What a nanobody meets on a DUF6907 domain surface: questions and answers

One tryptophan stands out at this site: a broad aromatic side chain on a strand, with acidic residues close by in the sequence. A binder here has to deal with both a greasy surface and a good deal of negative charge. The target is a DUF6907 domain-containing protein from Streptomyces, and the sequence shown may be only one domain of it. The binder is a nanobody, a single-domain antibody that reaches its target mainly through three loops, CDR1, CDR2 and CDR3. Every structure and every binding result described here comes from computation; none has been measured.

Target sequence: MQNNVPPPCARLDGQCTGEHCGDRGDPREPIHHGPEHGLNVSFADHPLIPFQLTQWEDEQPRLTVYAGRVWPDLTVAQVDELLVAFDQYTGALRVAREHLARAAAEDDAGRFVARHFPQISAFLTSEREREAGR

Starting nanobody sequence: EVQLVESGGGLVQPGGSLRLSCVGSGRINHFIAMGWYRQAPGQEPEFLARIRRRGKIIYADSVKGRFTISRDLAKSTVYLQMDYLKPEDTAVYYCNALVFGTFETAWGQGTQVTVSS

Here is the predicted structure of the unmutated complex.
């Protein structure tokens, strides 16, 4: 049976799933994304206010948030459930913020080297391609 | 469920213009990117243009300068303005979108563009 596990990807501070990059992605516009996180409650079919780390290869990493769902009127019990979900959401968001900060710092360093030290940038790119290339 | 509906195709003389529209059923921020492709009979689909959620636009070299992609965020609509049309532009034009979360690609059903004297 063929294994459908995506190859490892170091982008987004190791958070990239690999599902839509490399050989699995669109080579015309490669994009990296992390797992989806959100408010998980029993009264919604999908996570509310979900977010995921994202990065087009030619842009800085970002946190992408989708907040387009209509919220129902809530009972007291549903508010209590929502409060618990917010605690978990806040924890996940703090972790994502730290991953985003590290990914952004790595990306900024790469852009600085490419602008000011092109020979070093060419070497570093070659090493990344050798390490990821197969 | 994400749905995309193209409109604005038709018959036009060489040198003429058309504007295609693509309306998405979700909110515009549901899409990571939206774009246009075309396919003539017996050929592979050809990428034309894409606009990313944050506004960056990419064109294929074959249409740069003649085609312009734009969008209306309030209407969840992306447009393709096609100028200086040639018979070689005859094809079915498809809109697509890369969807938040799953990163799957949604496709419209297509709209026919025919450029002929």
């Amino acid at each position: 049976m063929q294994n459908n596990v995506p190859p490892p990807c170091a982008r987004l501070d190791g958070q990239c799933t690999g599902e839509h990059c490399g050989d699995r992605g669109d080579p015309r516009e490669p994009i990296h994304h992390g797992p989806e996180h959100g408010l998980n409650v029993s009264f919604a079919d999908h996570p509310l206010i979900p977010f995921q780390l994202t990065q087009w290869e030619d842009e800085q990493p970002r946190l992408t948030v989708y907040a387009g769902r209509v919220w129902p009127d809530l009972t007291v019990a549903q508010v209590d459930e929502l409060l618990v979900a917010f605690d978990q959401y806040t924890g996940a968001l703090r972790v994502a913020r730290e991953h985003l900060a590290r990914a952004a710092a790595e990306d900024d360093a790469g852009r600085f080297v490419a602008r000011h030290f092109p020979q070093i940038s060419a070497f570093l790119t070659s090493e990344r391609e050798r390490e990821a290339g197969r | 469920e994400v749905q995309l509906v193209e409109s604005g195709g038709g018959l036009v003389q060489p040198g003429g213009s058309l504007r295609l529209s693509c309306v998405g059923s979700g909110r515009i921020n549901h899409f990571i990117a939206m774009g246009w492709y075309r396919q003539a009979p017996g050929q592979e689909p050809e990428f034309l243009a894409r606009i990313r959620r944050r506004g960056k636009i990419i064109y294929a070299d074959s249409v740069k300068g003649r085609f312009t992609i734009s969008r209306d965020l309030a209407k969840s609509t992306v447009y393709l303005q096609m100028d200086y049309l040639k018979p070689e532009d005859t094809a079915v034009y498809y809109c697509n979108a890369l969807v938040f979360g799953t990163f799957e690609t949604a496709w419209g059903q297509g709209t026919q563009v025919t450029v002929s004297s």

Residues are numbered sequentially along each chain. The tryptophan is the target's Trp56. In the starting model, the binder's Ile32 and Ala33 (CDR1) lie against it, as does Arg52 (CDR2), which also pairs with the target's Glu29, Asp58 and Glu59. From CDR3, the binder's Phe100 covers a patch made of the target's Glu36, Pro50, Phe51, Gln52, Thr64 and Tyr66, while Phe103 sits among His20, Ile31, His33, Gln52 and Thr54. Each variant below is compared with the template, meaning the best design so far.

Characterise the effect of R27S + H30F + V99L on binding to the target. The first two changes are in CDR1, the third in CDR3.

Prediction: binding improves, and the variant becomes the template. At position 30, histidine already lies against the target's Tyr66, and phenylalanine keeps that contact. Neither the old nor the new residue at 27 or 99 holds a lasting contact with the target. The binder's Arg53 loses a hydrogen bond to the backbone of the target's Val65, so the gain comes despite a lost contact. A possible reason is that phenylalanine, the more hydrophobic ring, suits Tyr66 better, but the three changes are not separated.

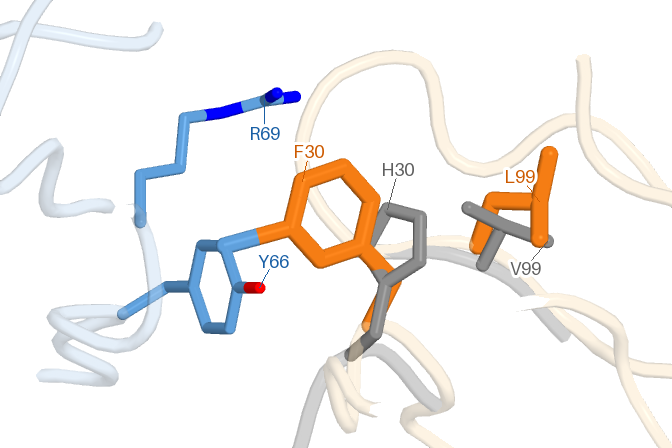
Close-up of H30F and V99L with the target's Tyr66 and Arg69; the old side chains are gray, the new ones orange and the target's residues blue. The close-ups each come from a single predicted structure, whose polar contacts are dashed; the text counts only contacts that most of the models share.

Say we engineered R50N + F100S into the binder, one change in CDR2 and one in CDR3. Gain, loss, or no real change in binding?

Prediction: a large loss, so the template stays as it is. Arg50 forms salt bridges with the target's Asp26 and Glu29; Asn50 has no lasting contact. Phe100 lies across Pro50, Phe51, Gln52, Thr64 and Tyr66, and Ser100 keeps only Tyr66. Arg53 regains its bond to the Val65 backbone, which evidently does not make up the difference. The likely reason is that the replacements supply neither the positive charge nor the large aromatic surface, though the pair cannot say which matters more.

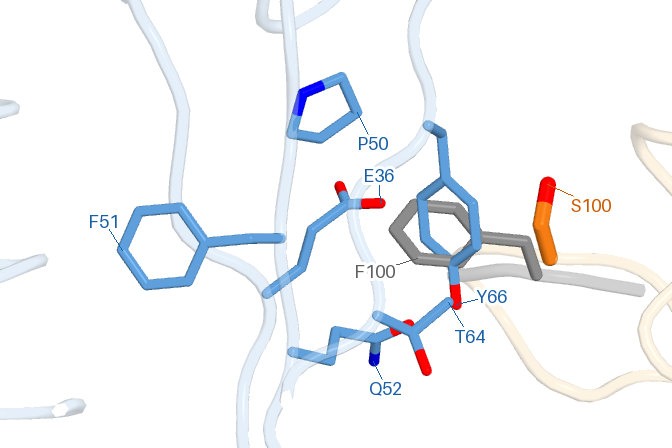
Close-up of F100S with the target's Glu36, Pro50, Phe51, Gln52, Thr64 and Tyr66.

Is the I58L + E104R variant an improvement over the template for binding the target? Position 58 is in CDR2 and position 104 at the end of CDR3.

Prediction: yes, an improvement, and both changes are carried forward. Leu58 rests on the target's Glu29 just as Ile58 does, and residue 104 only grazes His20 before and after. Elsewhere, the binder's Tyr37 gains a hydrogen bond to the target's Arg28 and Phe100 reaches Glu36, while Phe103 loses its backbone hydrogen bond to His20. Arg50 also comes near Arg28, a like charge. These mixed shifts do not clearly explain the gain.

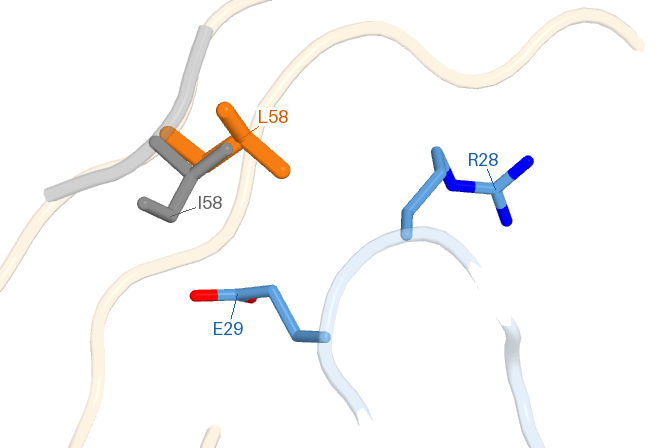
Close-up of I58L with the target's Arg28 and Glu29.

Characterise the effect of R54G + F100P on binding to the target.

Prediction: binding suffers badly, and the template is kept. In CDR2, Arg54 pairs with the target's Glu59, although it also sits near the like-charged Arg62; Gly54 has no side chain to do either. In CDR3, Pro100 keeps Tyr66 but gives up Glu36, Pro50, Phe51, Gln52 and Thr64. Phe103 regains its backbone bond to His20, without rescuing the variant. Proline is smaller than phenylalanine and not aromatic, which probably leaves much of the patch uncovered.

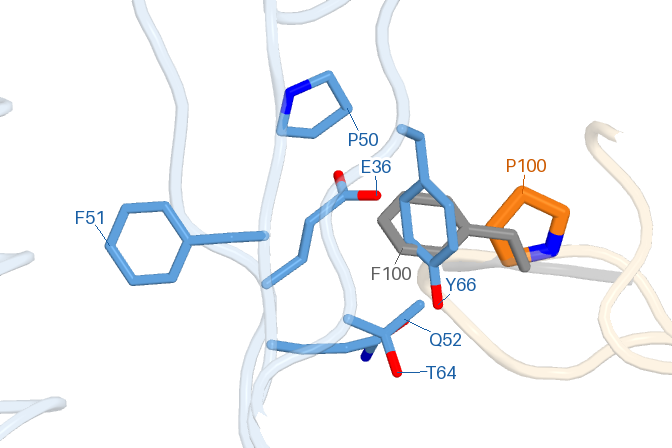
Close-up of F100P with the target's Glu36, Pro50, Phe51, Gln52, Thr64 and Tyr66.

Say we engineered F30G + F100P into the binder. Gain, loss, or no real change in binding?

Prediction: a large loss; the template does not change. Phe30 in CDR1 lies against the target's Thr64 and Tyr66, whereas Gly30 only brushes Tyr66. Pro100 again holds Tyr66 alone out of the wider patch. Both changes take an aromatic ring away from the same region of the target, which is a plausible reason for the drop. This pair by itself does not divide the blame.

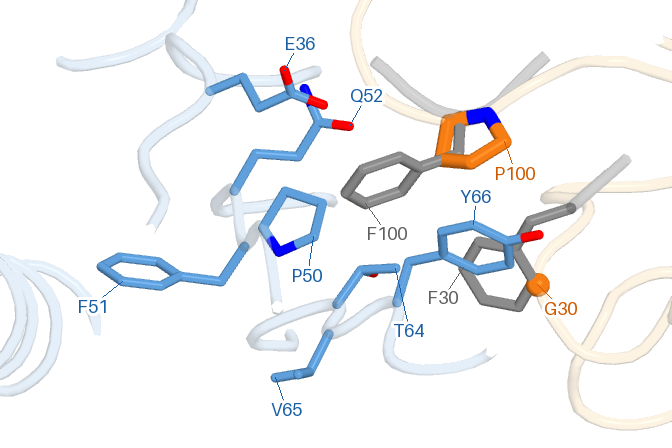
Close-up of F30G and F100P with the target's Glu36, Pro50, Phe51, Gln52, Thr64, Val65 and Tyr66.

Is the S27R + R54S variant an improvement over the template for binding the target?

Prediction: no, it's a big step backward, and the template stands. Ser27 in CDR1 lightly touches the target's His46, Tyr66 and Arg69. Arg27 makes a new salt bridge with Asp45 and rests on His46. In CDR2, Ser54 merely skims Glu59, where Arg54 formed a salt bridge, and Tyr37 loses its hydrogen bond to Arg28. Uncharged serine cannot replace the Glu59 pairing, which may be part of the cost; the new pairing at Asp45 does not appear to repay it.

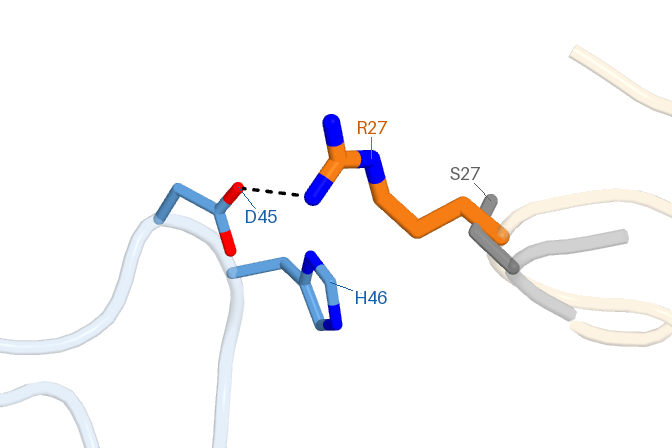
Close-up of S27R with the target's Asp45 and His46.

Characterise the effect of R54S + F100P on binding to the target.

Prediction: binding suffers badly, leaving the template in place. Ser54 loses the salt bridge to the target's Glu59, and Pro100 once more retains only Tyr66 from the patch that Phe100 covers. Arg50 now lies against Glu29, but this does not offset the damage. The simplest inference is the same as before: a charge and a large aromatic surface are both missing, with their shares unresolved.

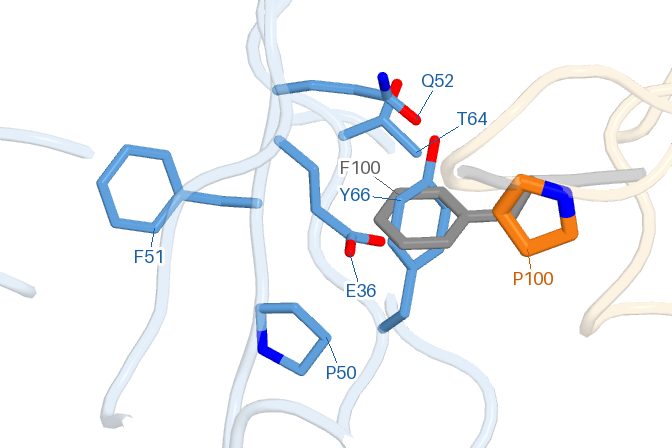
Close-up of F100P with the target's Glu36, Pro50, Phe51, Gln52, Thr64 and Tyr66.

Say we engineered K56N + L98W into the binder, one change in CDR2 and one in CDR3. Gain, loss, or no real change in binding?

Prediction: a large loss, and neither change is kept. Lys56 forms a salt bridge with the target's Asp58; Asn56 has a hydrogen bond to Glu59 instead. Leu98 sits on Ile31, but Trp98 moves to Asp26, Glu29 and Trp56. So the variant gains contacts at position 98 and still fares much worse. One likely factor is that neutral asparagine cannot offer lysine's positive charge to Asp58, though the larger tryptophan may also be at fault.

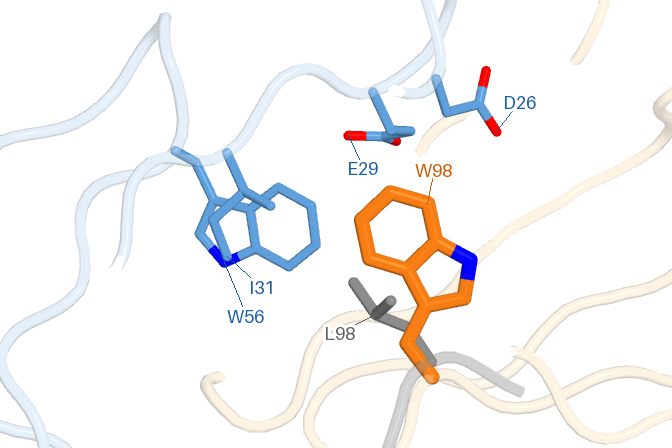
Close-up of L98W with the target's Asp26, Glu29, Ile31 and Trp56.

Is the N29K + R104H variant an improvement over the template for binding the target?

Prediction: no, it's a step backward, so the template holds. Asn29 in CDR1 grazes the target's Tyr66, and Lys29 has no lasting contact. Residue 104 only skims His20 as arginine or as histidine. Tyr37 exchanges its hydrogen bond to Arg28 for one to Asp26, and Arg50 is no longer close to Arg28. None of this accounts clearly for the loss.

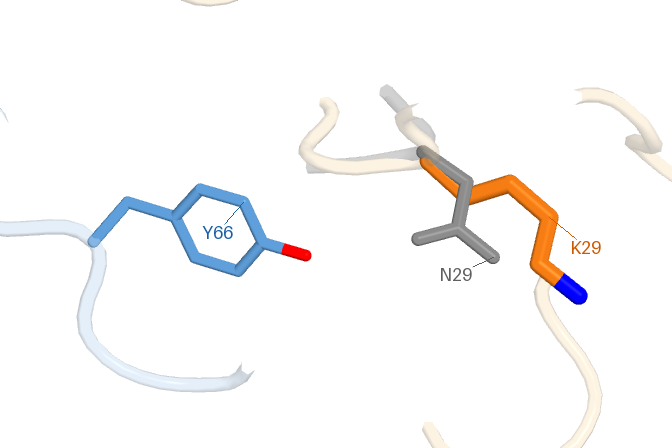
Close-up of N29K with the target's Tyr66.

Characterise the effect of F30G + R54S on binding to the target.

Prediction: binding suffers, though less severely than in the F100P variants, and the template remains. Gly30 retains only a faint touch on the target's Tyr66, and Ser54 loses the pairing with Glu59. Arg50 gains packing on Glu29 and Phe103 a backbone hydrogen bond to His20, yet the balance is still unfavourable. The comparison is useful: each of these changes, when paired with F100P, gives a larger predicted loss than the two give together. That suggests F100P carries a substantial share of the harm in those variants.

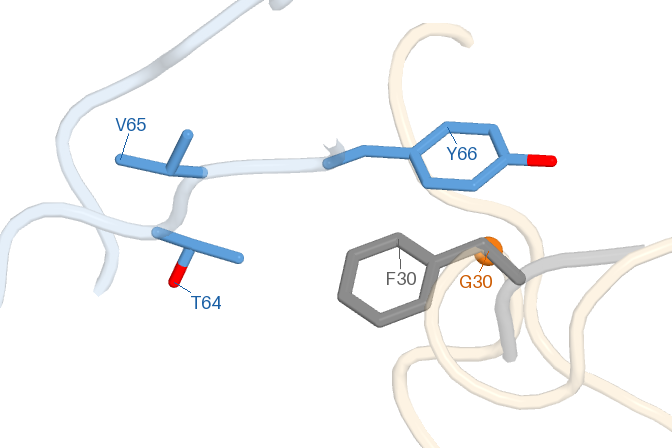
Close-up of F30G with the target's Thr64, Val65 and Tyr66.

Say we engineered F100V + T102V into the binder, both in CDR3. Gain, loss, or no real change in binding?

Prediction: a large loss, and the template is unchanged. Val100 stays on the target's Tyr66 but leaves the rest of the Phe100 patch. Thr102 has a backbone hydrogen bond to His20 that Val102 lacks, although Phe103 picks up a similar one. Ile32 also comes away from Trp56. Valine is hydrophobic, so greasiness alone seems insufficient at position 100; its smaller size is the likelier problem.

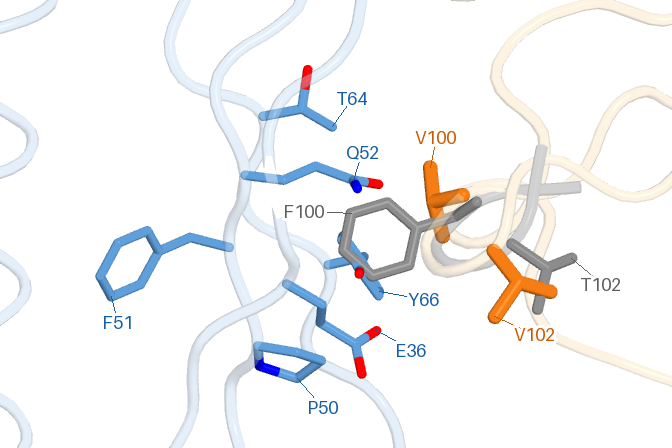
Close-up of F100V and T102V with the target's Glu36, Pro50, Phe51, Gln52, Thr64 and Tyr66.

Is the I28F + F30L + I32T variant an improvement over the template for binding the target? All three changes are in CDR1.

Prediction: no, it's a big step backward, and the template is retained. In the template, Ile28 rests on the target's His46, Phe30 on Thr64 and Tyr66, and Ile32 on Trp56. The model does not settle on a reliable placement for this variant, so its new contacts cannot be read. Polar threonine is probably a poorer partner for Trp56 than isoleucine, but the three changes are not told apart.

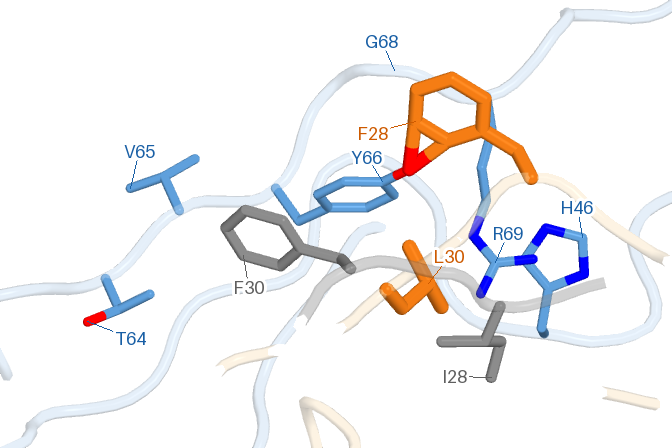
Close-up of I28F and F30L with the target's His46, Thr64, Val65, Tyr66, Gly68 and Arg69.

Characterise the effect of R52S + K56F on binding to the target. Both positions are in CDR2.

Prediction: binding suffers badly, and the template stays. Arg52 pairs with the target's Glu29, Asp58 and Glu59 while lying on Trp56, and Lys56 pairs with Asp58. The variant's own placement is too uncertain to describe new contacts. Removing two positive charges that face acids is the probable reason for the loss.

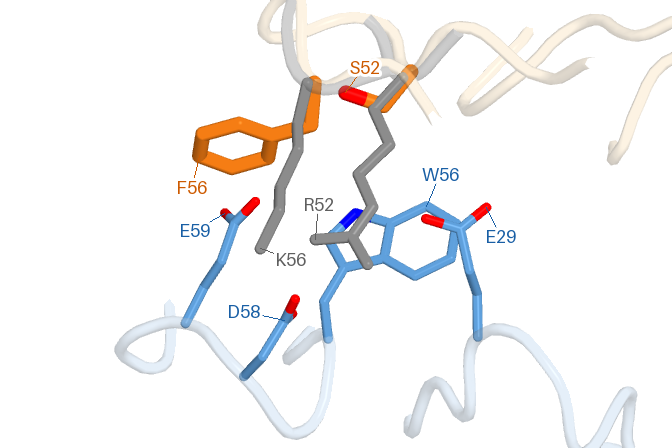
Close-up of R52S and K56F laid onto the earlier design's pose, with the target's Glu29, Trp56, Asp58 and Glu59.

Say we engineered M34T + L58I into the binder, one change in CDR1 and one in CDR2. Gain, loss, or no real change in binding?

Prediction: a gain, and the variant becomes the template. Residue 34 has no lasting contact with the target as methionine or as threonine. Ile58 restores the starting residue and rests on Glu29, as Leu58 does; Arg50 now packs there too. The contacts hardly explain the gain, and because I58L also came with an improvement earlier, position 58 shows no clear preference between the two.

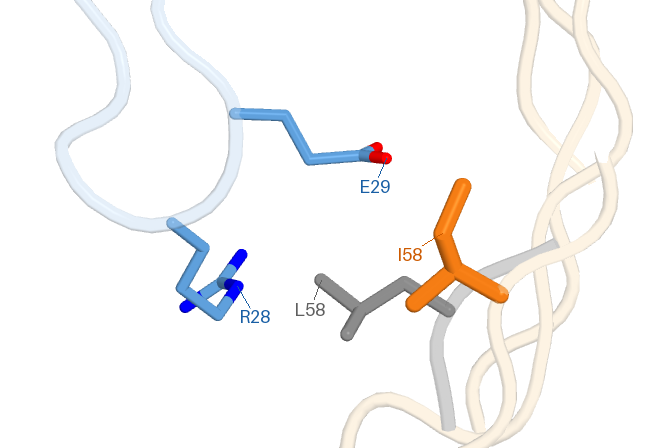
Close-up of L58I with the target's Arg28 and Glu29.

Is the R52W + I58V + F100T variant an improvement over the template for binding the target?

Prediction: no, it's a big step backward, and the template is kept. The changes affect Arg52, with its three acidic partners and Trp56; Ile58, on Glu29; and Phe100, on its broad patch. No trustworthy placement emerges for the variant, so replacement contacts are unknown. Tryptophan lacks arginine's charge and threonine lacks phenylalanine's ring, which together offer a likely but undivided reason.

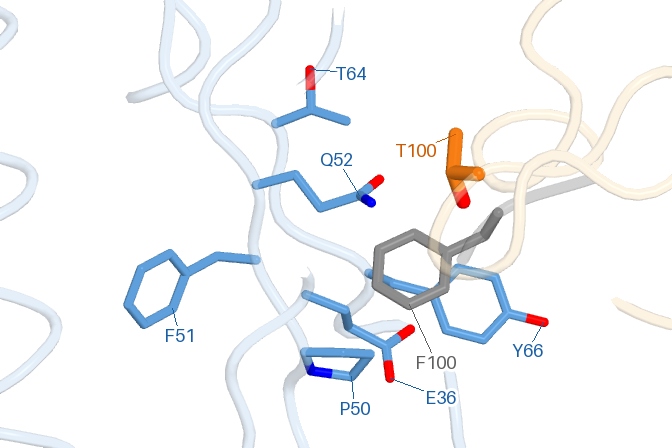
Close-up of F100T with the target's Glu36, Pro50, Phe51, Gln52, Thr64 and Tyr66.

Which design is best overall? It is the M34T + L58I variant, which differs from the starting nanobody by R27S + H30F + M34T + V99L + E104R and is predicted to bind far better than it.

Final nanobody sequence: EVQLVESGGGLVQPGGSLRLSCVGSGSINFFIATGWYRQAPGQEPEFLARIRRRGKIIYADSVKGRFTISRDLAKSTVYLQMDYLKPEDTAVYYCNALLFGTFRTAWGQGTQVTVSS

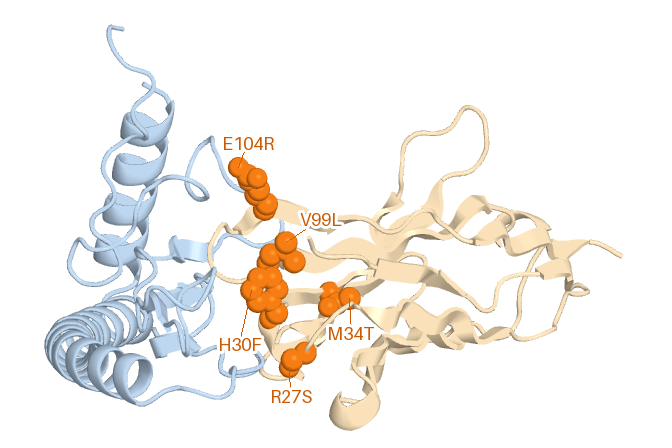
The whole final complex, with the target pale blue, the binder pale orange and the side chains that differ from the start shown as orange spheres.

What does this target want from a binder? The predictions favor a large aromatic side chain at position 100, across the target's Pro50, Phe51, Gln52, Thr64 and Tyr66. Serine, proline, valine and threonine there all come with large losses, though always alongside other changes. Phenylalanine at 30, against Tyr66, also looks favorable; glycine and leucine appear only in weaker variants. Hydrophobic Ile32 and Ala33 suit Trp56, and Phe103 fills its own pocket of contacts, although Ala33 and Phe103 are never varied.

CDR2 needs positive charge facing the acids: Arg50 toward Glu29, Arg52 toward Glu29, Asp58 and Glu59, and Lys56 toward Asp58. Arg54 is also worth keeping, with more doubt about why, since its pairing with Glu59 is absent from the final model and it sits near the like-charged Arg62. Leucine at 98 is the safer choice over tryptophan, and either isoleucine or leucine serves at 58. The things to avoid are shrinking Phe100, neutralising the CDR2 charges, and counting a new contact as a gain when an established one is lost for it.